# Minibinder mutations against a Crossiella DUF4279 protein

A phenylalanine on one strand of the target, a DUF4279 domain-containing protein from Crossiella, marked the spot where both a helix and a strand of a 66-residue minibinder met it. All structures and binding effects described here came from computation, not experiment.

Target sequence: MAISRASASLRLFSTKAAAAVVTETLGLDPTTAAERGEPIGKSISTLREQSMWLLESEAEPTEPLSAHLEWLLDELDGKLGALAGLSGDFEVDVWCTVEATNGQGQLTFTPALTARLAGLPCPFSVDLYLGDAEDEDEEDEF

Starting binder sequence: SEEAKRKAIEIFLELFKEAYEQKGPEKRYTIDLSEIGYDVTSFSFYPDGTVSLKFLDGSSSTEKVQ

Predicted structure:
């Protein structure tokens, strides 16, 4: 019984700057990007209030959280200074999820990974979905 | 419970204290999810050394790593 799935994403949001600025500044293509003022979904009357730039880890969902974080940190290698420069115009974070059966499993961080995470110029967050696998009705987490 | 929250805070603070304050030994740092209980729903680390935890009852705690 272990952690069943994990994910990690670099996220940038802005009410004043275009998502395209992130692509140009970091030299990285996002997984998903959208500009402030674009329609949300099919509703033309609901417009995005913020530009959005997302880079999702390409590690397999069944790989541990550390693999997802290393994927992101490797993509950001040599780019953390540029990322720090974006925080004036963007709200920036690294957002992760971890799903674990019966709340069991271990998150293991090597000293090297911990030091790299401490070097991030933005918050690093993990949402934990530790549901009760023996319960028919899991607490819904979206 | 207050005891579970305090233990969870201590575990997460210990994890990142080594990253922010101490020279790295070769030691792996492991968070055992069963030991923090089911009360923690998320944790966050900030560049200024702040650690924040959210709990199942909707409460949160914030501490600074020194």
């Amino acid at each position: 019984m272990a952690i069943s799935r994990a994910s990690a994403s670099l996220r940038l949001f802005s009410t004043k700057a275009a998502a395209a600025v992130v692509t140009e500044t970091l030299g990285l293509d996002p997984t998903t990007a959208a500009e402030r003022g674009e329609p949300i979904g099919k509703s033309i009357s609901t417009l995005r209030e913020q530009s959005m730039w997302l880079l999702e880890s390409e590690a397999e969902p069944t790989e541990p959280l550390s693999a997802h974080l290393e994927w992101l940190l490797d993509e950001l290698d040599g780019k953390l200074g540029a990322l720090a420069g974006l925080s004036g115009d963007f709200e920036v974070d690294v957002w992760c999820t971890v799903e674990a059966t019966n709340g069991q499993g271990q998150l293991t961080f090597t000293p090297a990974l911990t030091a790299r995470l401490a070097g991030l110029p933005c918050p690093f967050s993990v949402d934990l979905y530790l549901g009760d696998a023996e319960d028919e009705d899991e607490e819904d987490e979206f | 419970s207050e005891e579970a929250k305090r233990k969870a805070i201590e575990i997460f603070l210990e994890l990142f204290k080594e990253a922010y304050e101490q020279k790295g030994p070769e030691k792996r740092y492991t968070i055992d999810l069963s030991e923090i209980g089911y009360d923690v729903t998320s944790f966050s680390f900030y560049p200024d050394g702040t650690v924040s935890l959210k709990f199942l009852d909707g409460s949160s705690s914030t501490e600074k790593v020194q």

That target residue, Phe109, initially lay against Leu15 of the binder's first helix. The binder's first strand formed backbone hydrogen bonds with target Leu107 and Phe109, and its second with target Phe124, Val126 and Leu128. Each design was built on and compared with the parent sequence, meaning the best binder up to that point.

## E26M/G37A

Once E26M/G37A was in the sequence, predicted affinity was lower, and the parent was retained. Binder loop residues Glu26 and Gly37 had only grazed target Pro111 and Leu130, respectively. The binder now sat differently, with Met26 against target Tyr129, Leu130 and Gly131, and Ala37 against Phe124. The new contacts apparently did not compensate for the original arrangement.

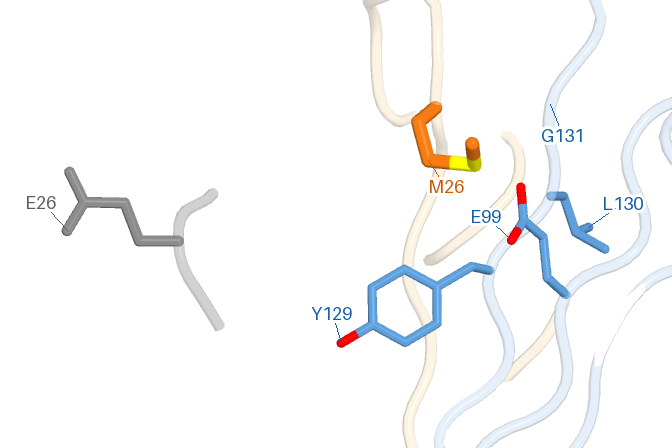
E26M near target Tyr129, Leu130 and Gly131, with the old binder overlaid on the new pose (old side chain gray, new orange, target residues blue). Here and below, any dashes link polar atoms that lie close in one sampled model; a bond that most other predictions lack is treated as absent in the text.

## L15F/Y20K

Under L15F/Y20K, computed affinity moved upward, and this design became the parent. In the binder's first helix, Phe15 kept leucine's contact with target Phe109, while Lys20 gave up tyrosine's contact with target Ala118. An aromatic ring may have suited Phe109 better, although the two mutations were not separated.

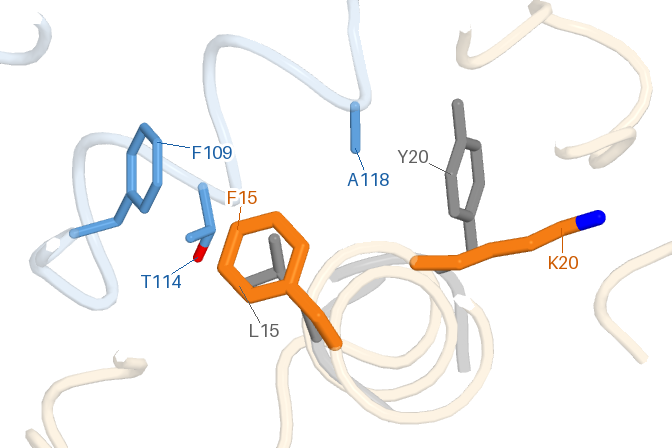
L15F/Y20K with target Phe109, Thr114 and Ala118.

## F15S/P47F

The F15S/P47F variant showed a large predicted affinity loss and was discarded. Binder Phe15 had rested on target Phe109, and loop residue Pro47 on target Pro121, Cys122 and Pro123. The variant could not be placed reliably, so its contacts were unknown. Serine removed a hydrophobic ring and phenylalanine replaced a compact, rigid residue; either could have been responsible.

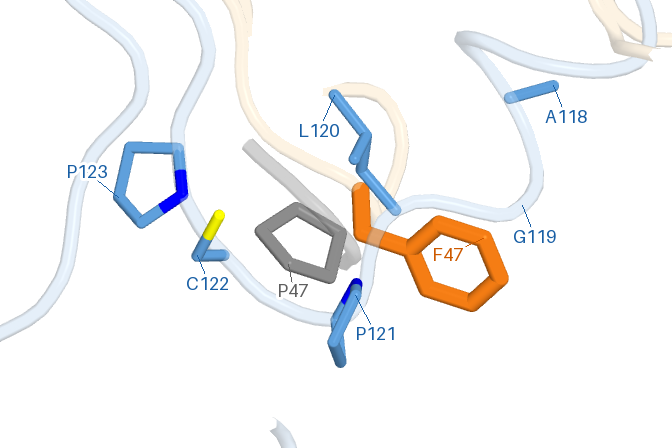
P47F near target Pro121, Cys122 and Pro123, with the variant superimposed on the earlier design's pose.

## A19V/L33F

With A19V/L33F in place, the binder was predicted to bind about as well, and the parent stood. Helix residue Val19 touched target Thr114, as alanine had. In the binder loop, Phe33 kept the backbone bond to target Gly105, left Ile3, and reached Val98, Ala100, Gly103, Leu128 and Leu130. This largely nonpolar pocket accepted the ring without evident benefit.

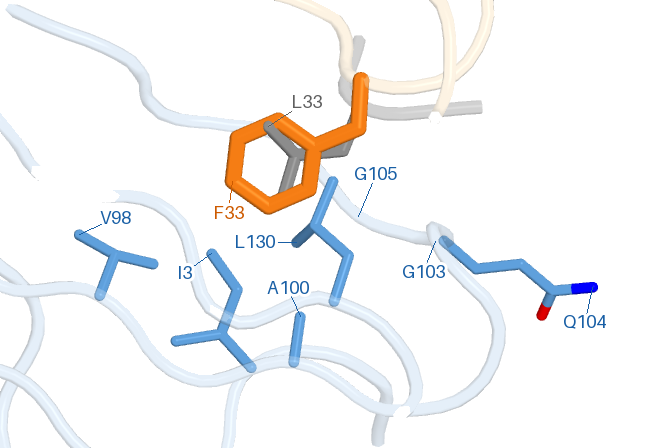
L33F among target Ile3, Val98, Ala100, Gly105 and Leu130.

## Q22A/K27E

Once Q22A/K27E was introduced, predicted affinity was essentially unchanged, so neither mutation was kept. Binder Ala22 lost glutamine's marginal contact with target Ala115, and Glu27 skimmed target Pro111 as lysine had. These loop positions were probably too peripheral for truncation or charge reversal to matter.

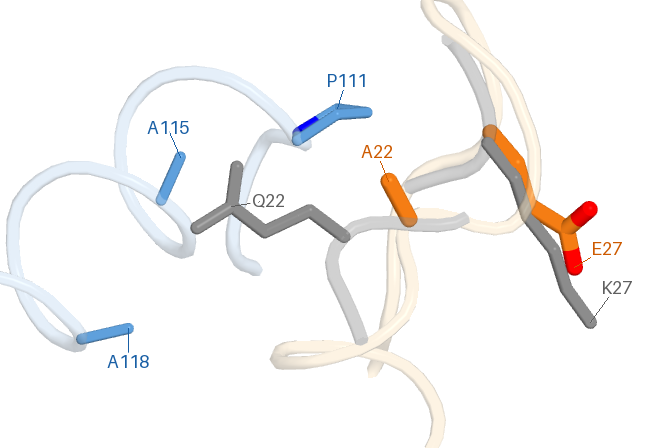
Q22A/K27E near target Pro111, Ala115 and Ala118.

## Q22W/K27Y

Under Q22W/K27Y, modelled affinity hardly moved, and the parent remained. At the same peripheral positions, both rings settled against target Pro111. Binder Arg28 and Tyr29 gained contact with target Thr110, and Tyr38 with target Leu130, but binder Thr30 lost its hydrogen bond to target Thr108. Gains and losses may have cancelled.

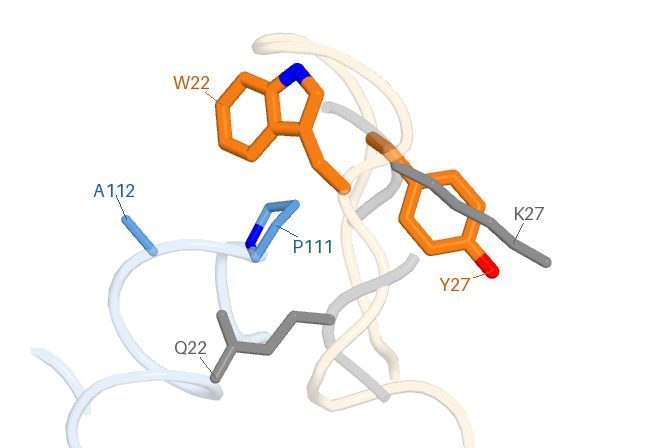
Q22W/K27Y beside target Pro111 and Ala112, with the old binder overlaid on the new pose.

## Q22G/Y29P

The Q22G/Y29P variant was near parity in predicted affinity and was not adopted. Binder Gly22 no longer brushed target Ala115. On the first strand, Pro29 lost tyrosine's contacts with target Pro111 and Thr114 but kept the backbone bond to Phe109, suggesting that the tyrosine ring was dispensable.

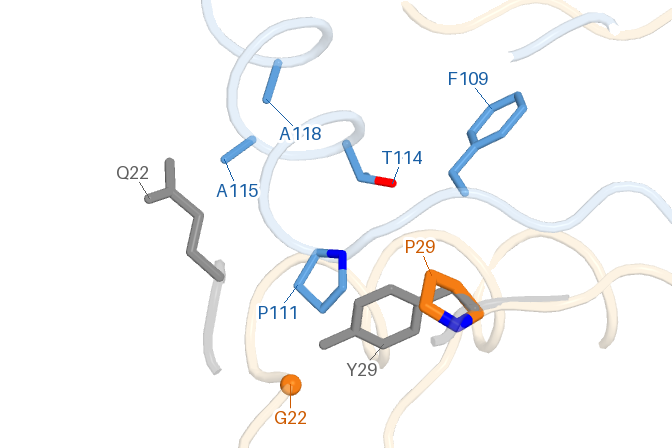
Q22G/Y29P near target Phe109, Pro111, Thr114 and Ala115.

## R28P/Y29E

With R28P/Y29E in place, expected binding was about the same, and the parent was kept. Binder loop residue Arg28 had lain against target Thr108, whereas proline only skimmed Thr108 through Pro111. Glu29 also shed the tyrosine's side-chain contacts while preserving the bond to target Phe109, again pointing to a backbone role.

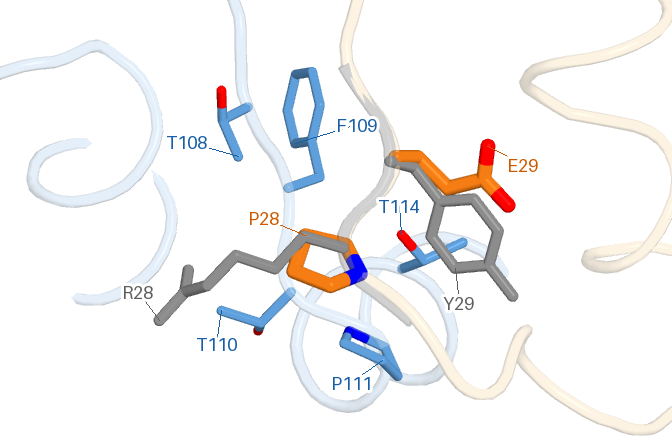
R28P/Y29E alongside target Thr108 through Pro111 and Thr114.

## R28T/T30H

Once R28T/T30H was in the sequence, predicted affinity was higher, making this the new parent. Binder position 28 shifted its contact from target Thr108 to Thr110. On the first strand, Thr30 had touched target Gln106 and hydrogen-bonded to Thr108; His30 lay against and bonded to both. Imidazole, which can donate and accept hydrogen bonds, plausibly suited this polar pair, though its effect was not isolated.

Binder Pro25 also gained contact with target Thr114 and Ala115, and Ile31 with target Phe109. Binder Ala19 eased away from target Thr114, and Tyr29 from target Pro111.

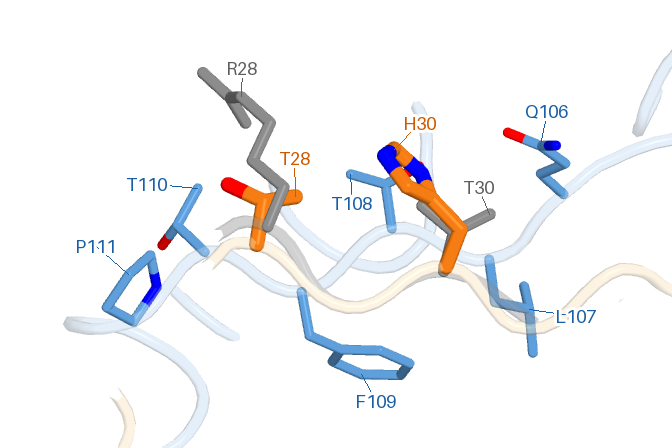
R28T/T30H with the target segment from Gln106 to Pro111.

## K7E/L33F

Under K7E/L33F, computed affinity stayed roughly level, and the parent was unchanged. Binder helix position 7 had no lasting target contact with either charge. Phe33 again reached further than leucine, to target residues including Val98, Ala100 and Leu128, but binder Ser34 lost its backbone bond to target Gly103. The extra bulk again brought no apparent advantage.

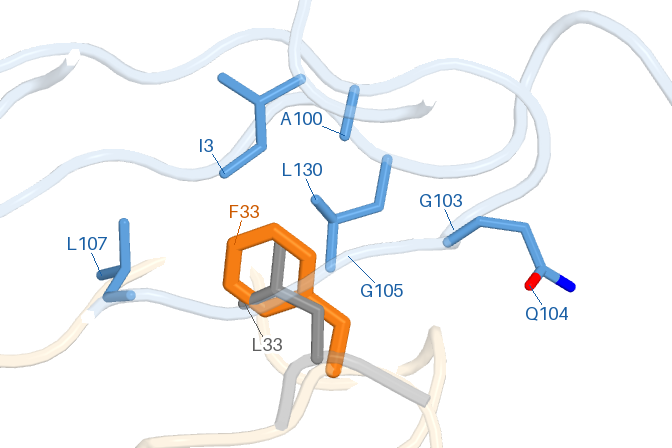
L33F among target Ile3, Ala100, Gly103, Leu107 and Leu130.

## F15K/E26S

The F15K/E26S variant showed a predicted affinity loss and was dropped. Binder Phe15 had covered target Phe109 and Thr114, but lysine held neither, while Ser26 grazed target Pro111 as glutamate had. Binder Ala19 regained target Thr114, but contacts of binder Pro25, Ser34 and Tyr38 were lost. A charged side chain probably suited the Phe109 surface poorly.

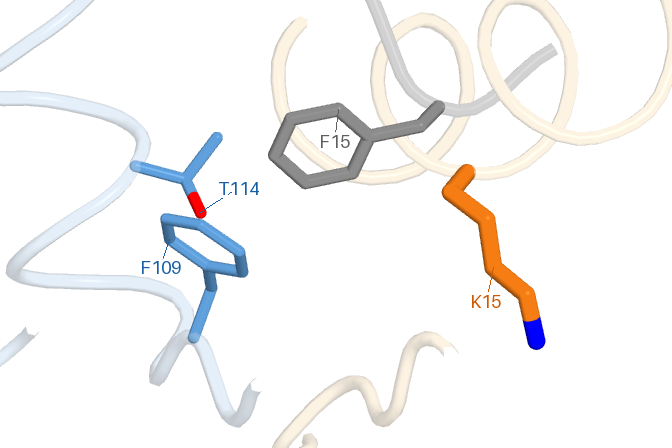
F15K with target Phe109 and Thr114.

## F15L/F43D

With F15L/F43D in place, the binder was predicted to bind far worse, and the parent stood. Binder Leu15 still met target Phe109 and Thr114. On the second strand, Asp43 kept the backbone bond to target Val126 but lost the ring's contacts with Leu107, Val126 and Leu128, and binder Ser42 left target Asp127. A short carboxylate facing this hydrophobic patch was the likelier cause.

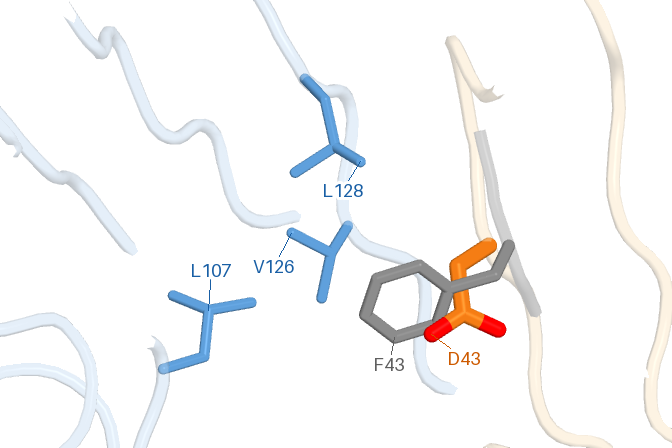
F43D with target Leu107, Val126 and Leu128.

## F15K/I36V

Once F15K/I36V was introduced, predicted affinity was lower, and the design was set aside. Binder Lys15 lost target Phe109 and only brushed Thr114, while loop residue Val36 lost isoleucine's faint contact with target Leu128. A second decline with a different partner mutation strengthened the inference against lysine at position 15.

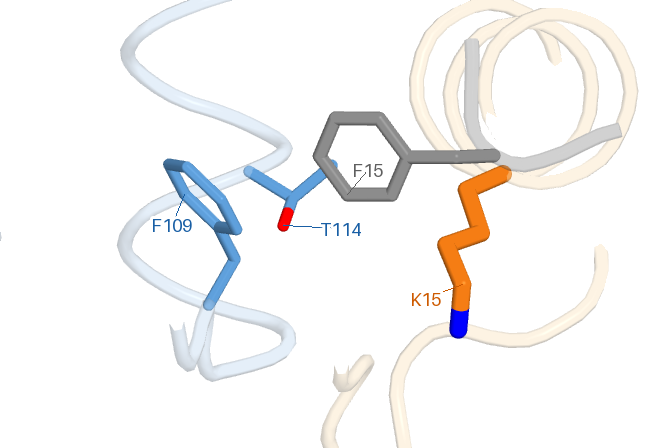
F15K beside target Phe109 and Thr114.

## A19E/Y29L

Under A19E/Y29L, modelled affinity moved downward, so the parent was retained. Binder Ala19 had been in slight contact with target Thr114 and Ala118; glutamate pressed against both and hydrogen-bonded to the Ala118 backbone. Binder Leu29 kept the bond to target Phe109. However, binder Phe15 and Pro25 lost target Thr114, and Pro25 also lost Ala115, so the longer Glu19 may have displaced its neighbors.

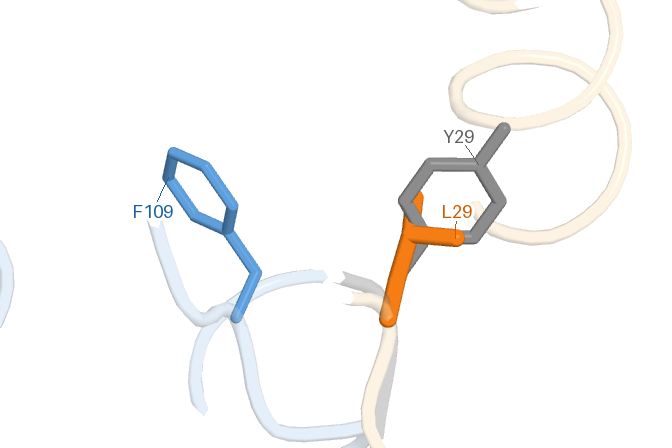
Y29L with target Phe109.

## F15L/F43Y

The F15L/F43Y variant gave a predicted affinity loss and was not carried forward. Binder Leu15 kept target Phe109 and Thr114, and Tyr43 kept target Leu107, Val126 and Leu128, so the contacts did not explain the decline. The smaller leucine or a hydroxyl in nonpolar surroundings could have contributed. The loss was milder than with F15L/F43D, indicating that position 43 tolerated tyrosine better than aspartate.

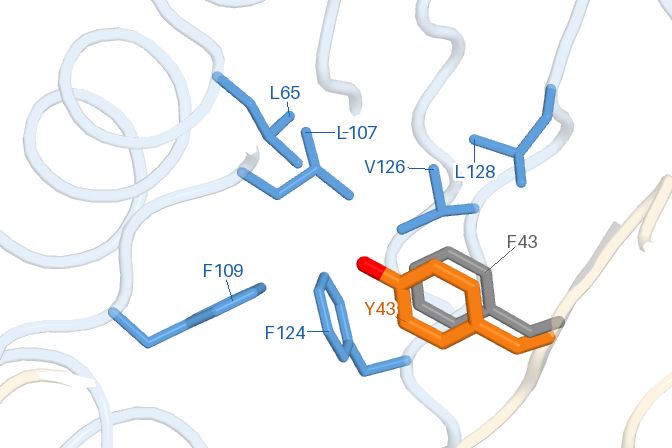
F43Y among target Leu107, Phe109, Phe124, Val126 and Leu128.

## Y29R/F45L

With Y29R/F45L in place, the binder was predicted to bind far better, and this design became the parent. Binder Arg29 preserved the backbone bond to target Phe109. On the second strand, Leu45 both bonded to and lay against target Phe124, as phenylalanine had, while binder Pro25 lost target Ala115. The contacts did not account for the gain, and neither mutation could be credited alone.

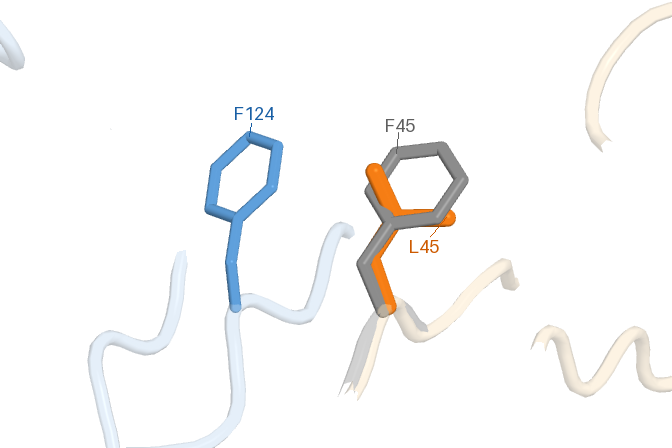
F45L with target Phe124.

## Final sequence and site preferences

The best design carried L15F/Y20K/R28T/Y29R/T30H/F45L. Its predicted binding was far better than that of the starting binder, and its interface was modelled with confidence.

Final binder sequence: SEEAKRKAIEIFLEFFKEAKEQKGPEKTRHIDLSEIGYDVTSFSLYPDGTVSLKFLDGSSSTEKVQ

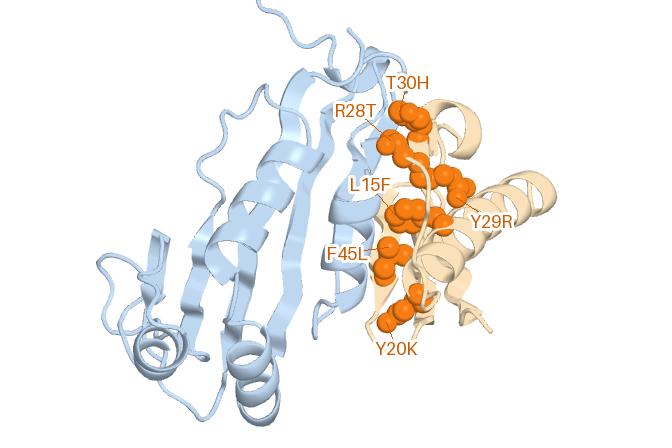
The whole final complex, with the target pale blue, the binder pale orange and side chains that differ from the start as orange spheres.

The predictions favored a binder that paired with two target strands. Binder positions 29, 31, 33 and 34 made backbone bonds to target Phe109, Leu107, Gly105 and Gly103, and positions 41, 43 and 45 to target Leu128, Val126 and Phe124.

On that framework, they favored phenylalanine at binder position 15 against target Phe109, and at position 43 against target Leu107, Val126 and Leu128. Histidine at 30, with threonine at 28, suited the polar stretch of target Gln106, Thr108 and Thr110. Leucine at 45 was favored together with arginine at 29. Leucine sufficed at 33, and proline at 47 rested on target Pro121 through Pro123.

The predictions argued most clearly against lysine at binder position 15 and aspartate at 43. Serine at 15, glutamate at 19, phenylalanine at 47 and the E26M/G37A pair also warranted caution, although each was tested only as a double mutation. Added bulk at 22, 27 or 33 enlarged the contact surface without improving predicted affinity.